The nanobody studied here covers a patch of β-strands, with neighbouring loops and helix edges, on a GAF domain-containing protein from Ammoniphilus. All structures are computed, and each outcome reflects a predicted interface rather than a measured affinity.

Target sequence: MSMAADIVTLELIAAVHQVTEVDQTTYDHLVHRLQNQVAHFDWVGIYLLDSLNEYDLKASSGDQMPESIARKAILQVPITSSCEEVLGRITVTSKTAIAFDESDYTSLEALAYEIGKKVEQSLKNHQ

Starting nanobody: QVQLVESGGGSVQAGGSLRLSCAASGSLLLFAAMAWFRQAPGKGREGVAVIAIEKEYADAVKGRFTISQDNAKNTLYLQMNSLKPEDTAMYYCAALDYRQIGGDGLDPTNYDYWGQGTQVTVSS

Predicted structure:
């Protein structure tokens, strides 16, 4: 049975709050929980920007080739700093052409915001 | 307020090359996708190339056109090689906001922001 995205993301936000830094295990947990628990989330990826401002895929929920993503229903939310600078993004695809609603967007946006706070904090800690 | 300004259009003989540029007033990282569209006289606007997670091209331009972006300069590019008379059109830069989701990256109805266009004319 599929869970609503807002319920799943609330649980994942709690998980993000429990870590000092978002490590690889946490990124993997996030993408797999979203894909497994929300039926219309067919692929989930989390990207962070590298030092050249290029997106680097940190975790994904499966082996599907991303080259067909532009033709599928796509939902993307930016991962941002406290100053609203882009640090990365969360990307979700669905095999259904019109799959996503505003609740999906706002739920992922809330999760991305919490990840962004941790990523920003981690960057400051390693200066 | 997002502004997109195209440049680099012009006249060229068939087989020639042109490089189009699209300067954005802000960071390209704020967009979920950017794309090039074109419109020949009397025809609808059609997708040419899109860059989002991956690059995608219309069949008519595959192997001849390359889309790219320079995030440090907030500029989108279209390198057009082996130009043909049928490539003659007004070329437009477009950007898709993260808050809106479209299925087909080559569908112009999915894009939020548009430039004024730059004319490309390819003579035989």
């Amino acid at each position: 049975m599929s869970m609503a995205a807002d319920i799943v993301t609330l649980e994942l936000i709690a998980a993000v709050h429990q870590v000092t830094e978002v490590d690889q295990t946490t990124y993997d947990h996030l993408v797999h929980r979203l894909q497994n628990q929300v039926a219309h989330f067919d692929w989930v990826g989390i990207y962070l920007l590298d030092s050249l401002n290029e997106y680097d895929l940190k975790a994904s929920s499966g082996d599907q080739m991303p080259e067909s993503i532009a033709r599928k229903a796509i939902l993307q939310v930016p991962i941002t700093s406290s100053c609203e600078e882009v640090l990365g993004r969360i990307t979700v695809t669905s095999k259904t052409a019109i799959a996503f609603d505003e609740s999906d967007y706002t739920s992922l946006e809330a999760l991305a915001y919490e990840i962004g706070k941790k990523v920003e904090q981690s960057l400051k800690n390693h200066q | 307020q997002v502004q997109l300004v195209e440049s680099g259009g012009g006249s060229v003989q068939a087989g020639g090359s042109l490089r189009l540029s699209c300067a954005a007033s802000g960071s390209l990282l704020l967009f979920a996708a950017m794309a090039w569209f074109r419109q020949a006289p009397g025809k609808g606007r059609e997708g040419v190339a899109v860059i989002a997670i991956e690059k995608e091209y219309a069949d008519a331009v595959k192997g001849r056109f390359t889309i790219s972006q320079d995030n440090a300069k907030n500029t989108l590019y279209l390198q057009m090689n082996s130009l043909k008379p049928e490539d003659t059109a007004m070329y437009y830069c477009a950007a898709l906001d993260y808050r809106q989701i479209g299925g087909d990256g080559l569908d112009p109805t999915n894009y939020d922001y548009w430039g004024q266009g730059t004319q490309v004319t390819v003579s035989s």

Numbering is sequential along each chain, not by an antibody scheme. Replacements are always in the binder, and each variant is made from and compared with the running best, initially the starting nanobody.

The first variant changes Glu56 to Arg in CDR2 and Gly102 to Phe in CDR3. The glutamate grazes target Ala70, and the glycine grazes target Lys72 and Ile74. The pair is predicted to be neutral and is not kept. Arg56 hydrogen-bonds to target Ser68, Phe102 rests on target Ile98, and binder Glu54 gains a salt bridge with target Arg71, all without net benefit.

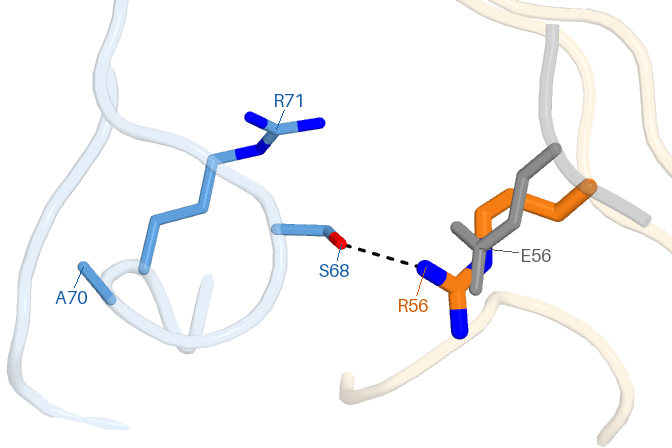
Glu56 to Arg near target Ser68, Ala70 and Arg71, with the old side chain gray, the new one orange and target residues blue. In every panel, a dashed line is a polar contact in that particular model; the text follows the consensus of the predictions, so the two can differ.

In CDR1, Ala32 to Gln alters a residue whose backbone hydrogen-bonds to target Gln76. The replacement is predicted to be deleterious. No reliable pose emerges; the longer side chain may be hard to accommodate among its present neighbours.

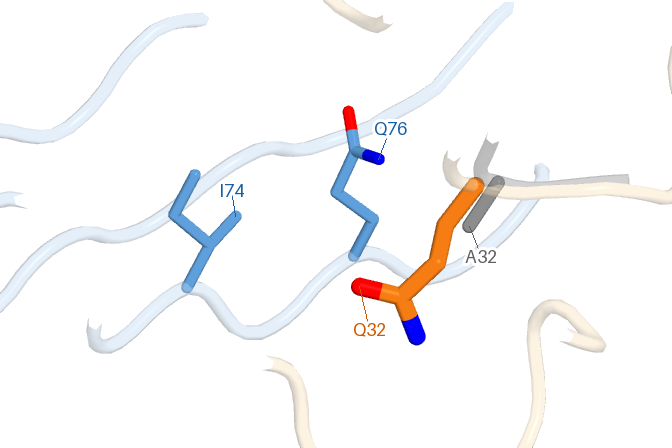
Ala32 to Gln beside target Ile74 and Gln76.

Gly102 to Asp puts an acid at the light contact with target Lys72 and Ile74. The prediction is deleterious, and the binder cannot be placed with confidence. Since phenylalanine was tolerated here in a paired replacement, charge is a likelier cause than size.

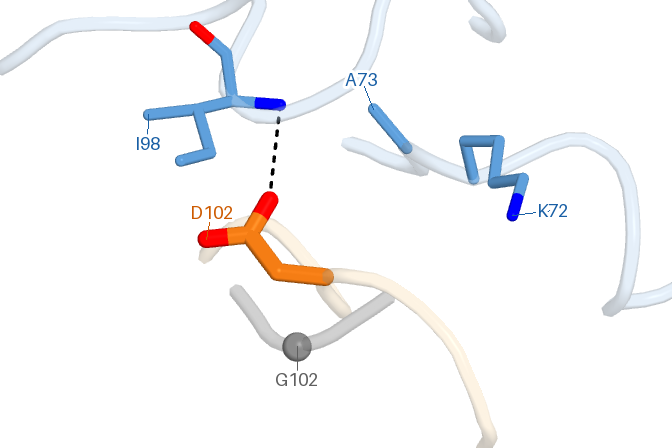
Gly102 to Asp with target Lys72, Ala73 and Ile98.

Glu54 to Asp shortens a CDR2 side chain that has no consistent target contact. The predicted effect is neutral. Asp54 pairs with target Arg71 and binder Glu56 hydrogen-bonds to target Ser68, but such polar contacts may barely repay the cost of shedding water.

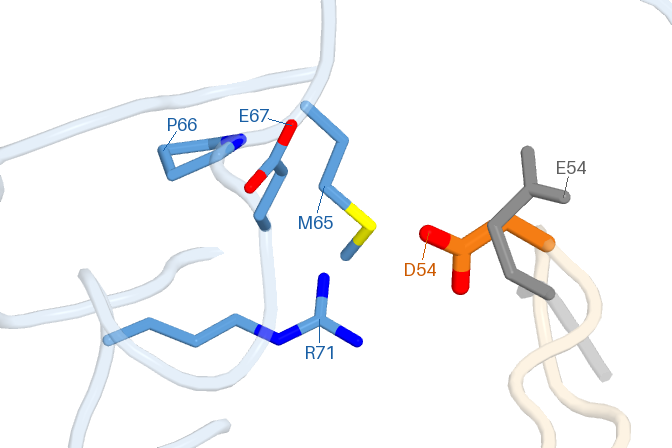
Ile-adjacent CDR2 replacement Glu54 to Asp, with target Met65, Pro66, Glu67 and Arg71.

Ile53 to Arg replaces a CDR2 residue that lies against target Thr91. This is predicted to be strongly deleterious. The pose becomes uncertain, plausibly because a charge is forced into a largely nonpolar contact.

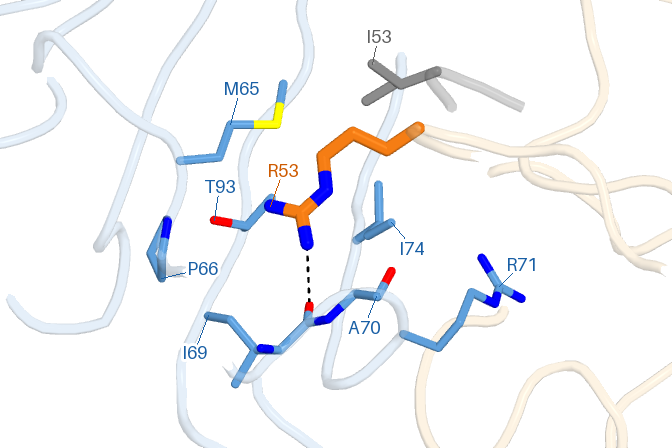
Ile53 to Arg among target Met65, Ile69, Arg71, Ile74 and Thr93.

In CDR3, Arg99 to Val removes a long side chain that leans on target Tyr105. The variant is predicted to be deleterious and yields no dependable pose. Valine may fail to reach the ring, while its branching may restrict the loop's backbone.

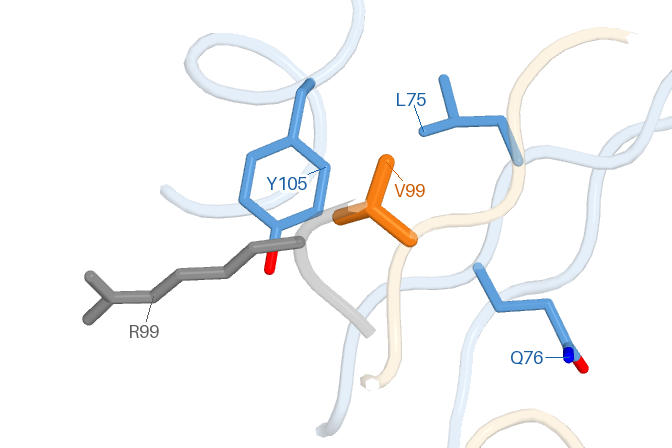
Arg99 to Val, with the designs superimposed, near target Leu75, Gln76 and Tyr105.

Leu29 to Gln changes a CDR1 residue nestled against target Leu49, Tyr55 and Val86. A deleterious effect is predicted. No convincing placement is found, and a polar amide probably suits this hydrophobic patch poorly.

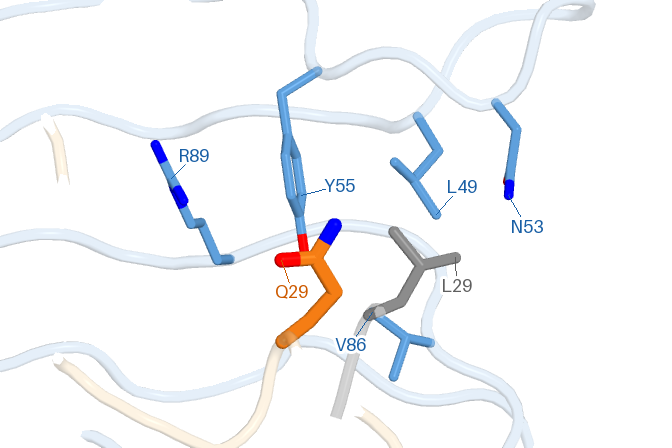
Leu29 to Gln with target Leu49, Asn53, Tyr55, Val86 and Arg89.

Ile53 to Phe enlarges the side chain touching target Thr91. It is predicted to be neutral, so isoleucine stays. The ring reaches target Trp43, Met65, Ile74, Thr91 and Thr93, which suggests that the site accepts nonpolar bulk without rewarding it.

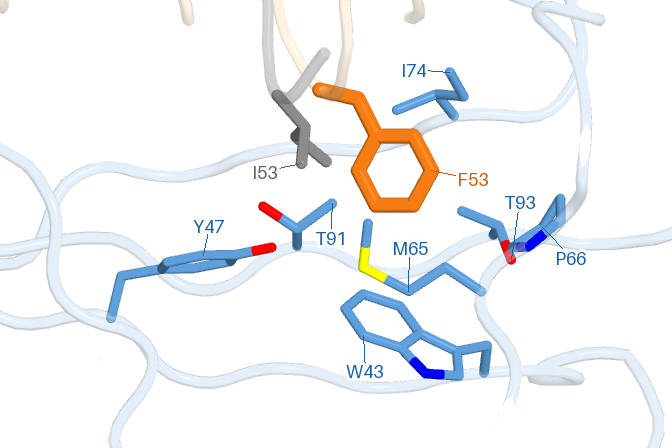
Ile53 to Phe among target Trp43, Met65, Ile74, Thr91 and Thr93.

Tyr98 to Phe removes the hydroxyl from a CDR3 ring lying on target Gln76, Val77 and Pro78. The replacement is predicted to be strongly beneficial, and this variant becomes the running best. Phe98 keeps those contacts, adds target Arg89 and bonds through its backbone to target Tyr105. Binder Ala32 gains a backbone hydrogen bond to Arg89, and binder Ile53 trades target Thr91 for Tyr47 and Arg89. Binder Leu29 and Leu30 lose target Tyr55 and Val86, respectively. Without a hydroxyl to accommodate, the ring may seat better and let the other loops settle.

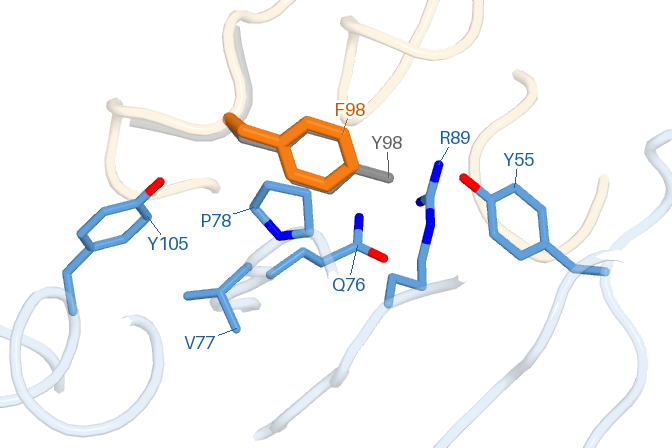
Tyr98 to Phe with target Gln76, Val77, Pro78, Arg89 and Tyr105.

Leu29 to Glu charges a position that now touches target Leu49 and Asn53. The predicted outcome is deleterious. Glu29 contacts target Leu49 and Tyr55 and makes a backbone hydrogen bond to the latter, while binder Leu30 regains target Val86. As with glutamine, a polar group beside hydrophobic residues is the likely cost.

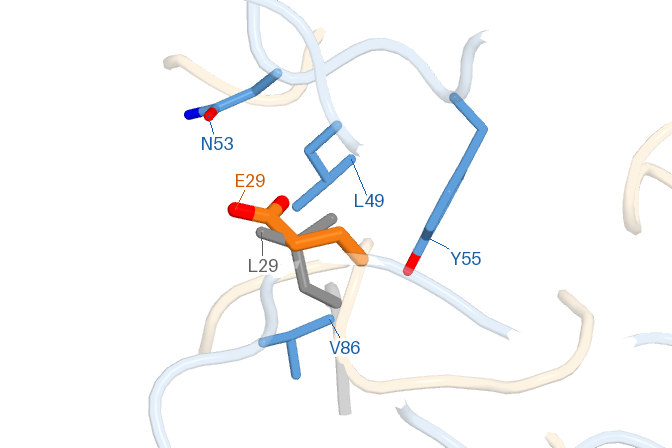
Leu29 to Glu with target Leu49, Asn53, Tyr55 and Val86.

Glu56 to Pro replaces a residue that now hydrogen-bonds to target Ser68 and also touches Ala70 and Arg71. This variant is predicted to be strongly deleterious. Pro56 holds no stable contact, although binder Ile53 picks up target Met65. Because arginine was tolerated in the first variant, backbone strain or the lack of a long polar side chain seems more relevant than lost negative charge.

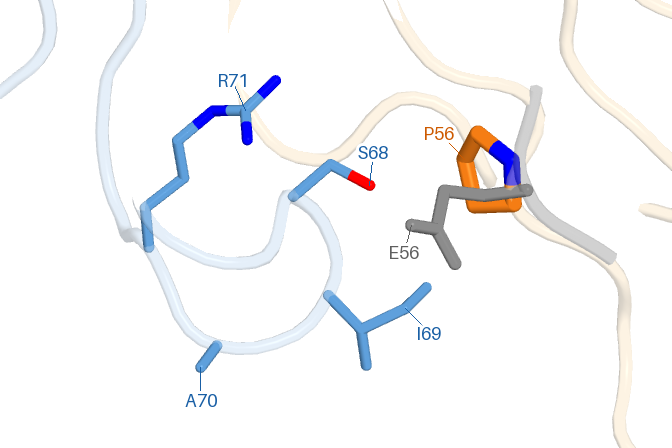
Glu56 to Pro beside target Ser68, Ile69, Ala70 and Arg71.

Gly102 to Pro acts where the running best has a backbone-to-backbone hydrogen bond with target Ile74. Here the prediction is strongly deleterious, with no trustworthy pose. Proline lacks an amide hydrogen and stiffens the chain, either of which could disrupt the pairing.

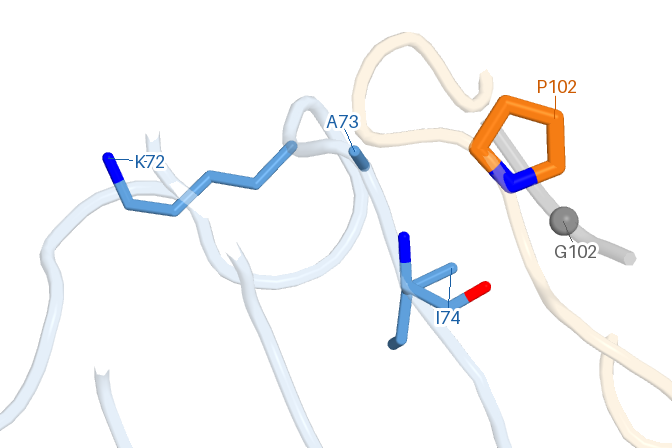
Gly102 to Pro, with the designs superimposed, beside target Lys72, Ala73 and Ile74.

Ala52 to Val enlarges a CDR2 residue that only brushes target Gln76 and Arg89. It is predicted to be beneficial and joins Phe98 in the running best. Val52 lightly touches those two residues and target Ile74, and binder Ile53 gains target Met65. These modest changes do not clearly explain the gain, though valine may steady the loop.

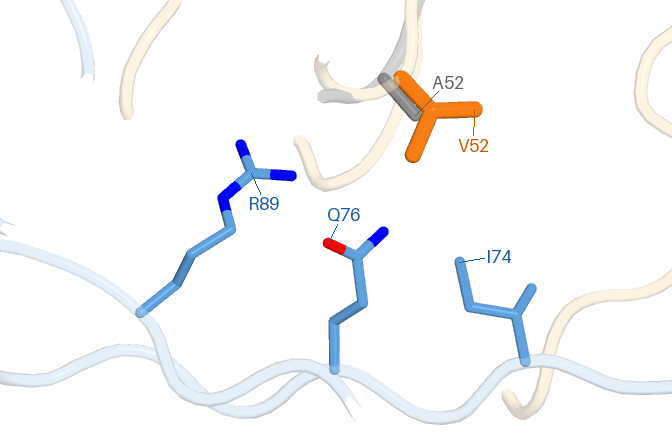
Ala52 to Val near target Ile74, Gln76 and Arg89.

Leu29 to Ala trims the side chain touching target Leu49 and Asn53. The effect is predicted to be neutral, and leucine is retained. Ala29 contacts target Leu49 and Tyr55, with a backbone hydrogen bond to Tyr55; binder Leu30 meets target Val86, and binder Val50 and Val52 meet target Ala70. Nonpolar character apparently matters more than size here.

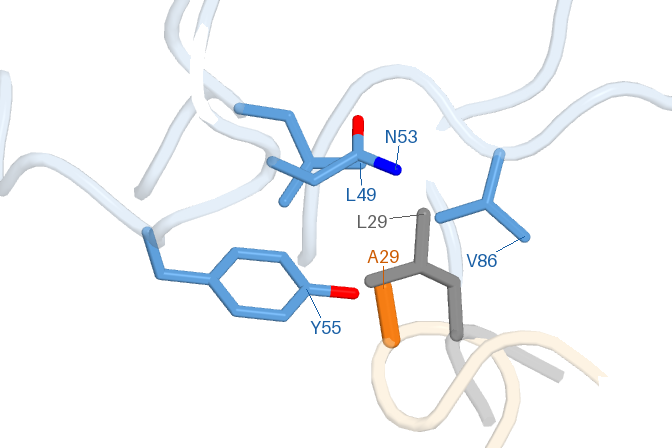
Leu29 to Ala with target Leu49, Asn53, Tyr55 and Val86.

Phe98 to Tyr is combined with Gly102 to Glu. The phenylalanine lies on target Gln76, Val77, Pro78 and Arg89, and the glycine pairs with the backbone of target Ile74. Together they are predicted to be deleterious. Tyr98 keeps the ring contacts and hydrogen-bonds to Arg89, but Glu102 loses the pairing and merely skims target Ile98. Binder Ile101 leaves target Phe100, whose backbone now bonds to binder Gln100. Earlier variants disfavor both the hydroxyl and an acid at position 102, so either could be responsible.

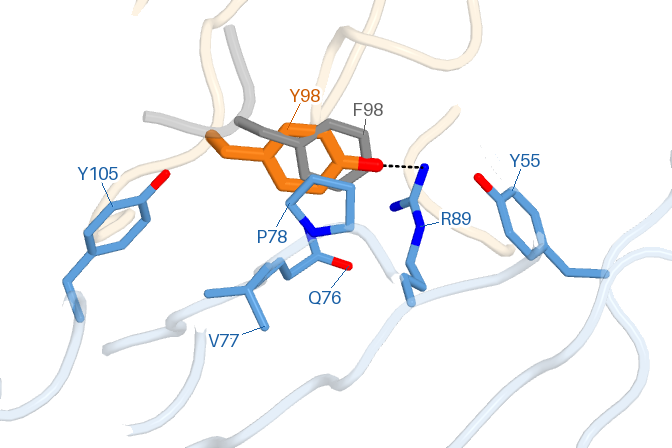
Phe98 to Tyr with target Gln76, Val77, Pro78 and Arg89.

Arg99 to Val is tested again, now that the arginine hydrogen-bonds to and lies against target Tyr105 and forms a salt bridge with target Glu109. It is predicted to be strongly deleterious. The pose shifts, leaving Val99 in faint contact with target Ile74 and Leu75. Binder Ala32, Ile53 and Ile101 lose contacts with target Arg89, Tyr55 and Phe100, respectively. Valine seems to give up the arginine's interactions while offering nothing in return.

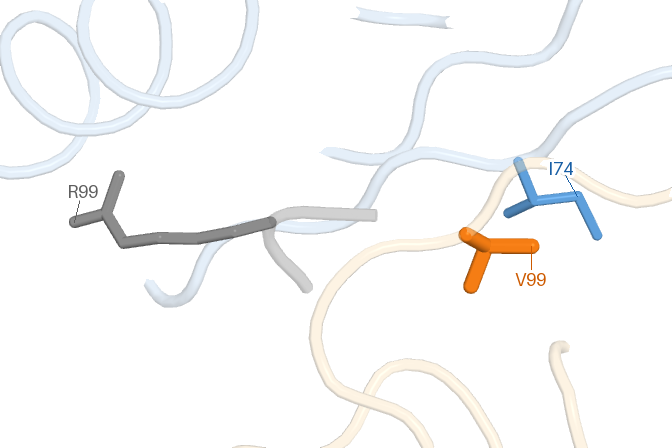
Arg99 to Val, with the designs superimposed, near target Ile74.

Ala32 to Gln is paired with Arg99 to Gly. The alanine's backbone bonds to target Gln76 and Arg89, while the arginine engages target Tyr105 and Glu109. The combination is predicted to be beneficial and becomes the running best. Gln32 lies against and hydrogen-bonds to Gln76, keeping the backbone bond to Arg89, and Gly99 pairs with the backbone of Gln76. Backbone pairing with target Ile74 passes from binder Gly102 to Ile101, and binder Gln100 replaces Ile101 against target Phe100. Glycine may let CDR3 lie closer along the strand and make room for glutamine. Neither replacement is isolated in this background, so the credit belongs to the pair.

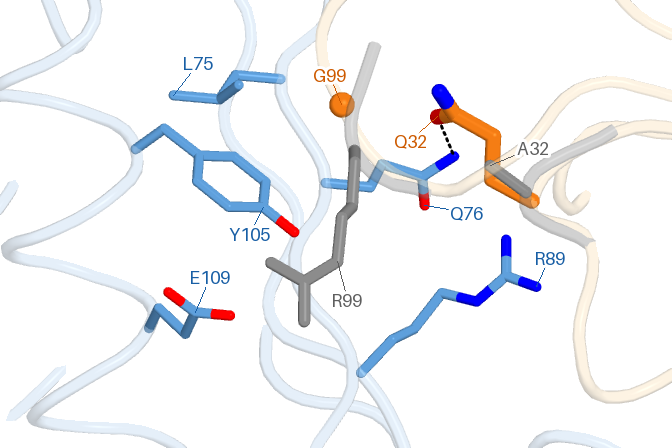
Ala32 to Gln and Arg99 to Gly with target Leu75, Gln76, Arg89, Tyr105 and Glu109.

The best design overall carries Ala32 to Gln, Ala52 to Val, Tyr98 to Phe and Arg99 to Gly. Its modelled interface is confident and far better than the starting one.

Final nanobody: QVQLVESGGGSVQAGGSLRLSCAASGSLLLFQAMAWFRQAPGKGREGVAVIVIEKEYADAVKGRFTISQDNAKNTLYLQMNSLKPEDTAMYYCAALDFGQIGGDGLDPTNYDYWGQGTQVTVSS

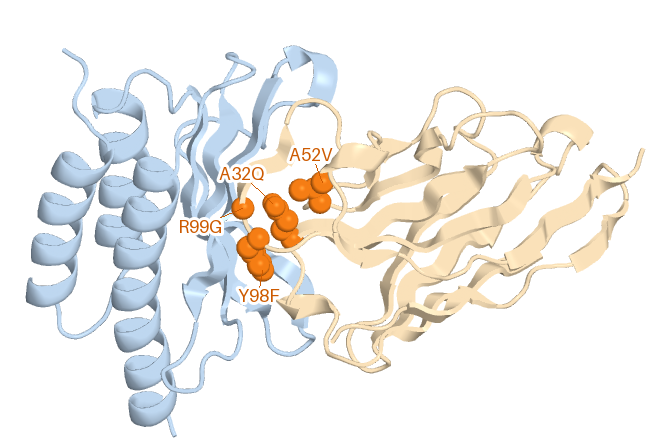
The final complex, with the target pale blue, the binder pale orange and side chains that differ from the start as orange spheres.

The predictions favor a binder whose CDR3 runs along the target strand, with the backbones of Gly99, Ile101 and Gly103 bonded to target Gln76, Ile74 and Lys72, respectively. They prefer phenylalanine to tyrosine at binder position 98, over target Gln76, Val77, Pro78 and Arg89. That arginine also bonds to the backbones of binder Phe31, Gln32 and Val52. Valine is preferred to alanine at 52, and glutamine at 32 is favored with Gly99, though not alone in the starting design.

Nonpolar side chains suit binder position 29, beside target Leu49, and position 53, against target Tyr47, Tyr55 and Arg89. A long polar side chain suits position 56, where glutamate pairs with target Arg71. The predictions argue against glutamine or glutamate at 29, arginine at 53, valine at 99, acids at 102, and proline at 56 or 102.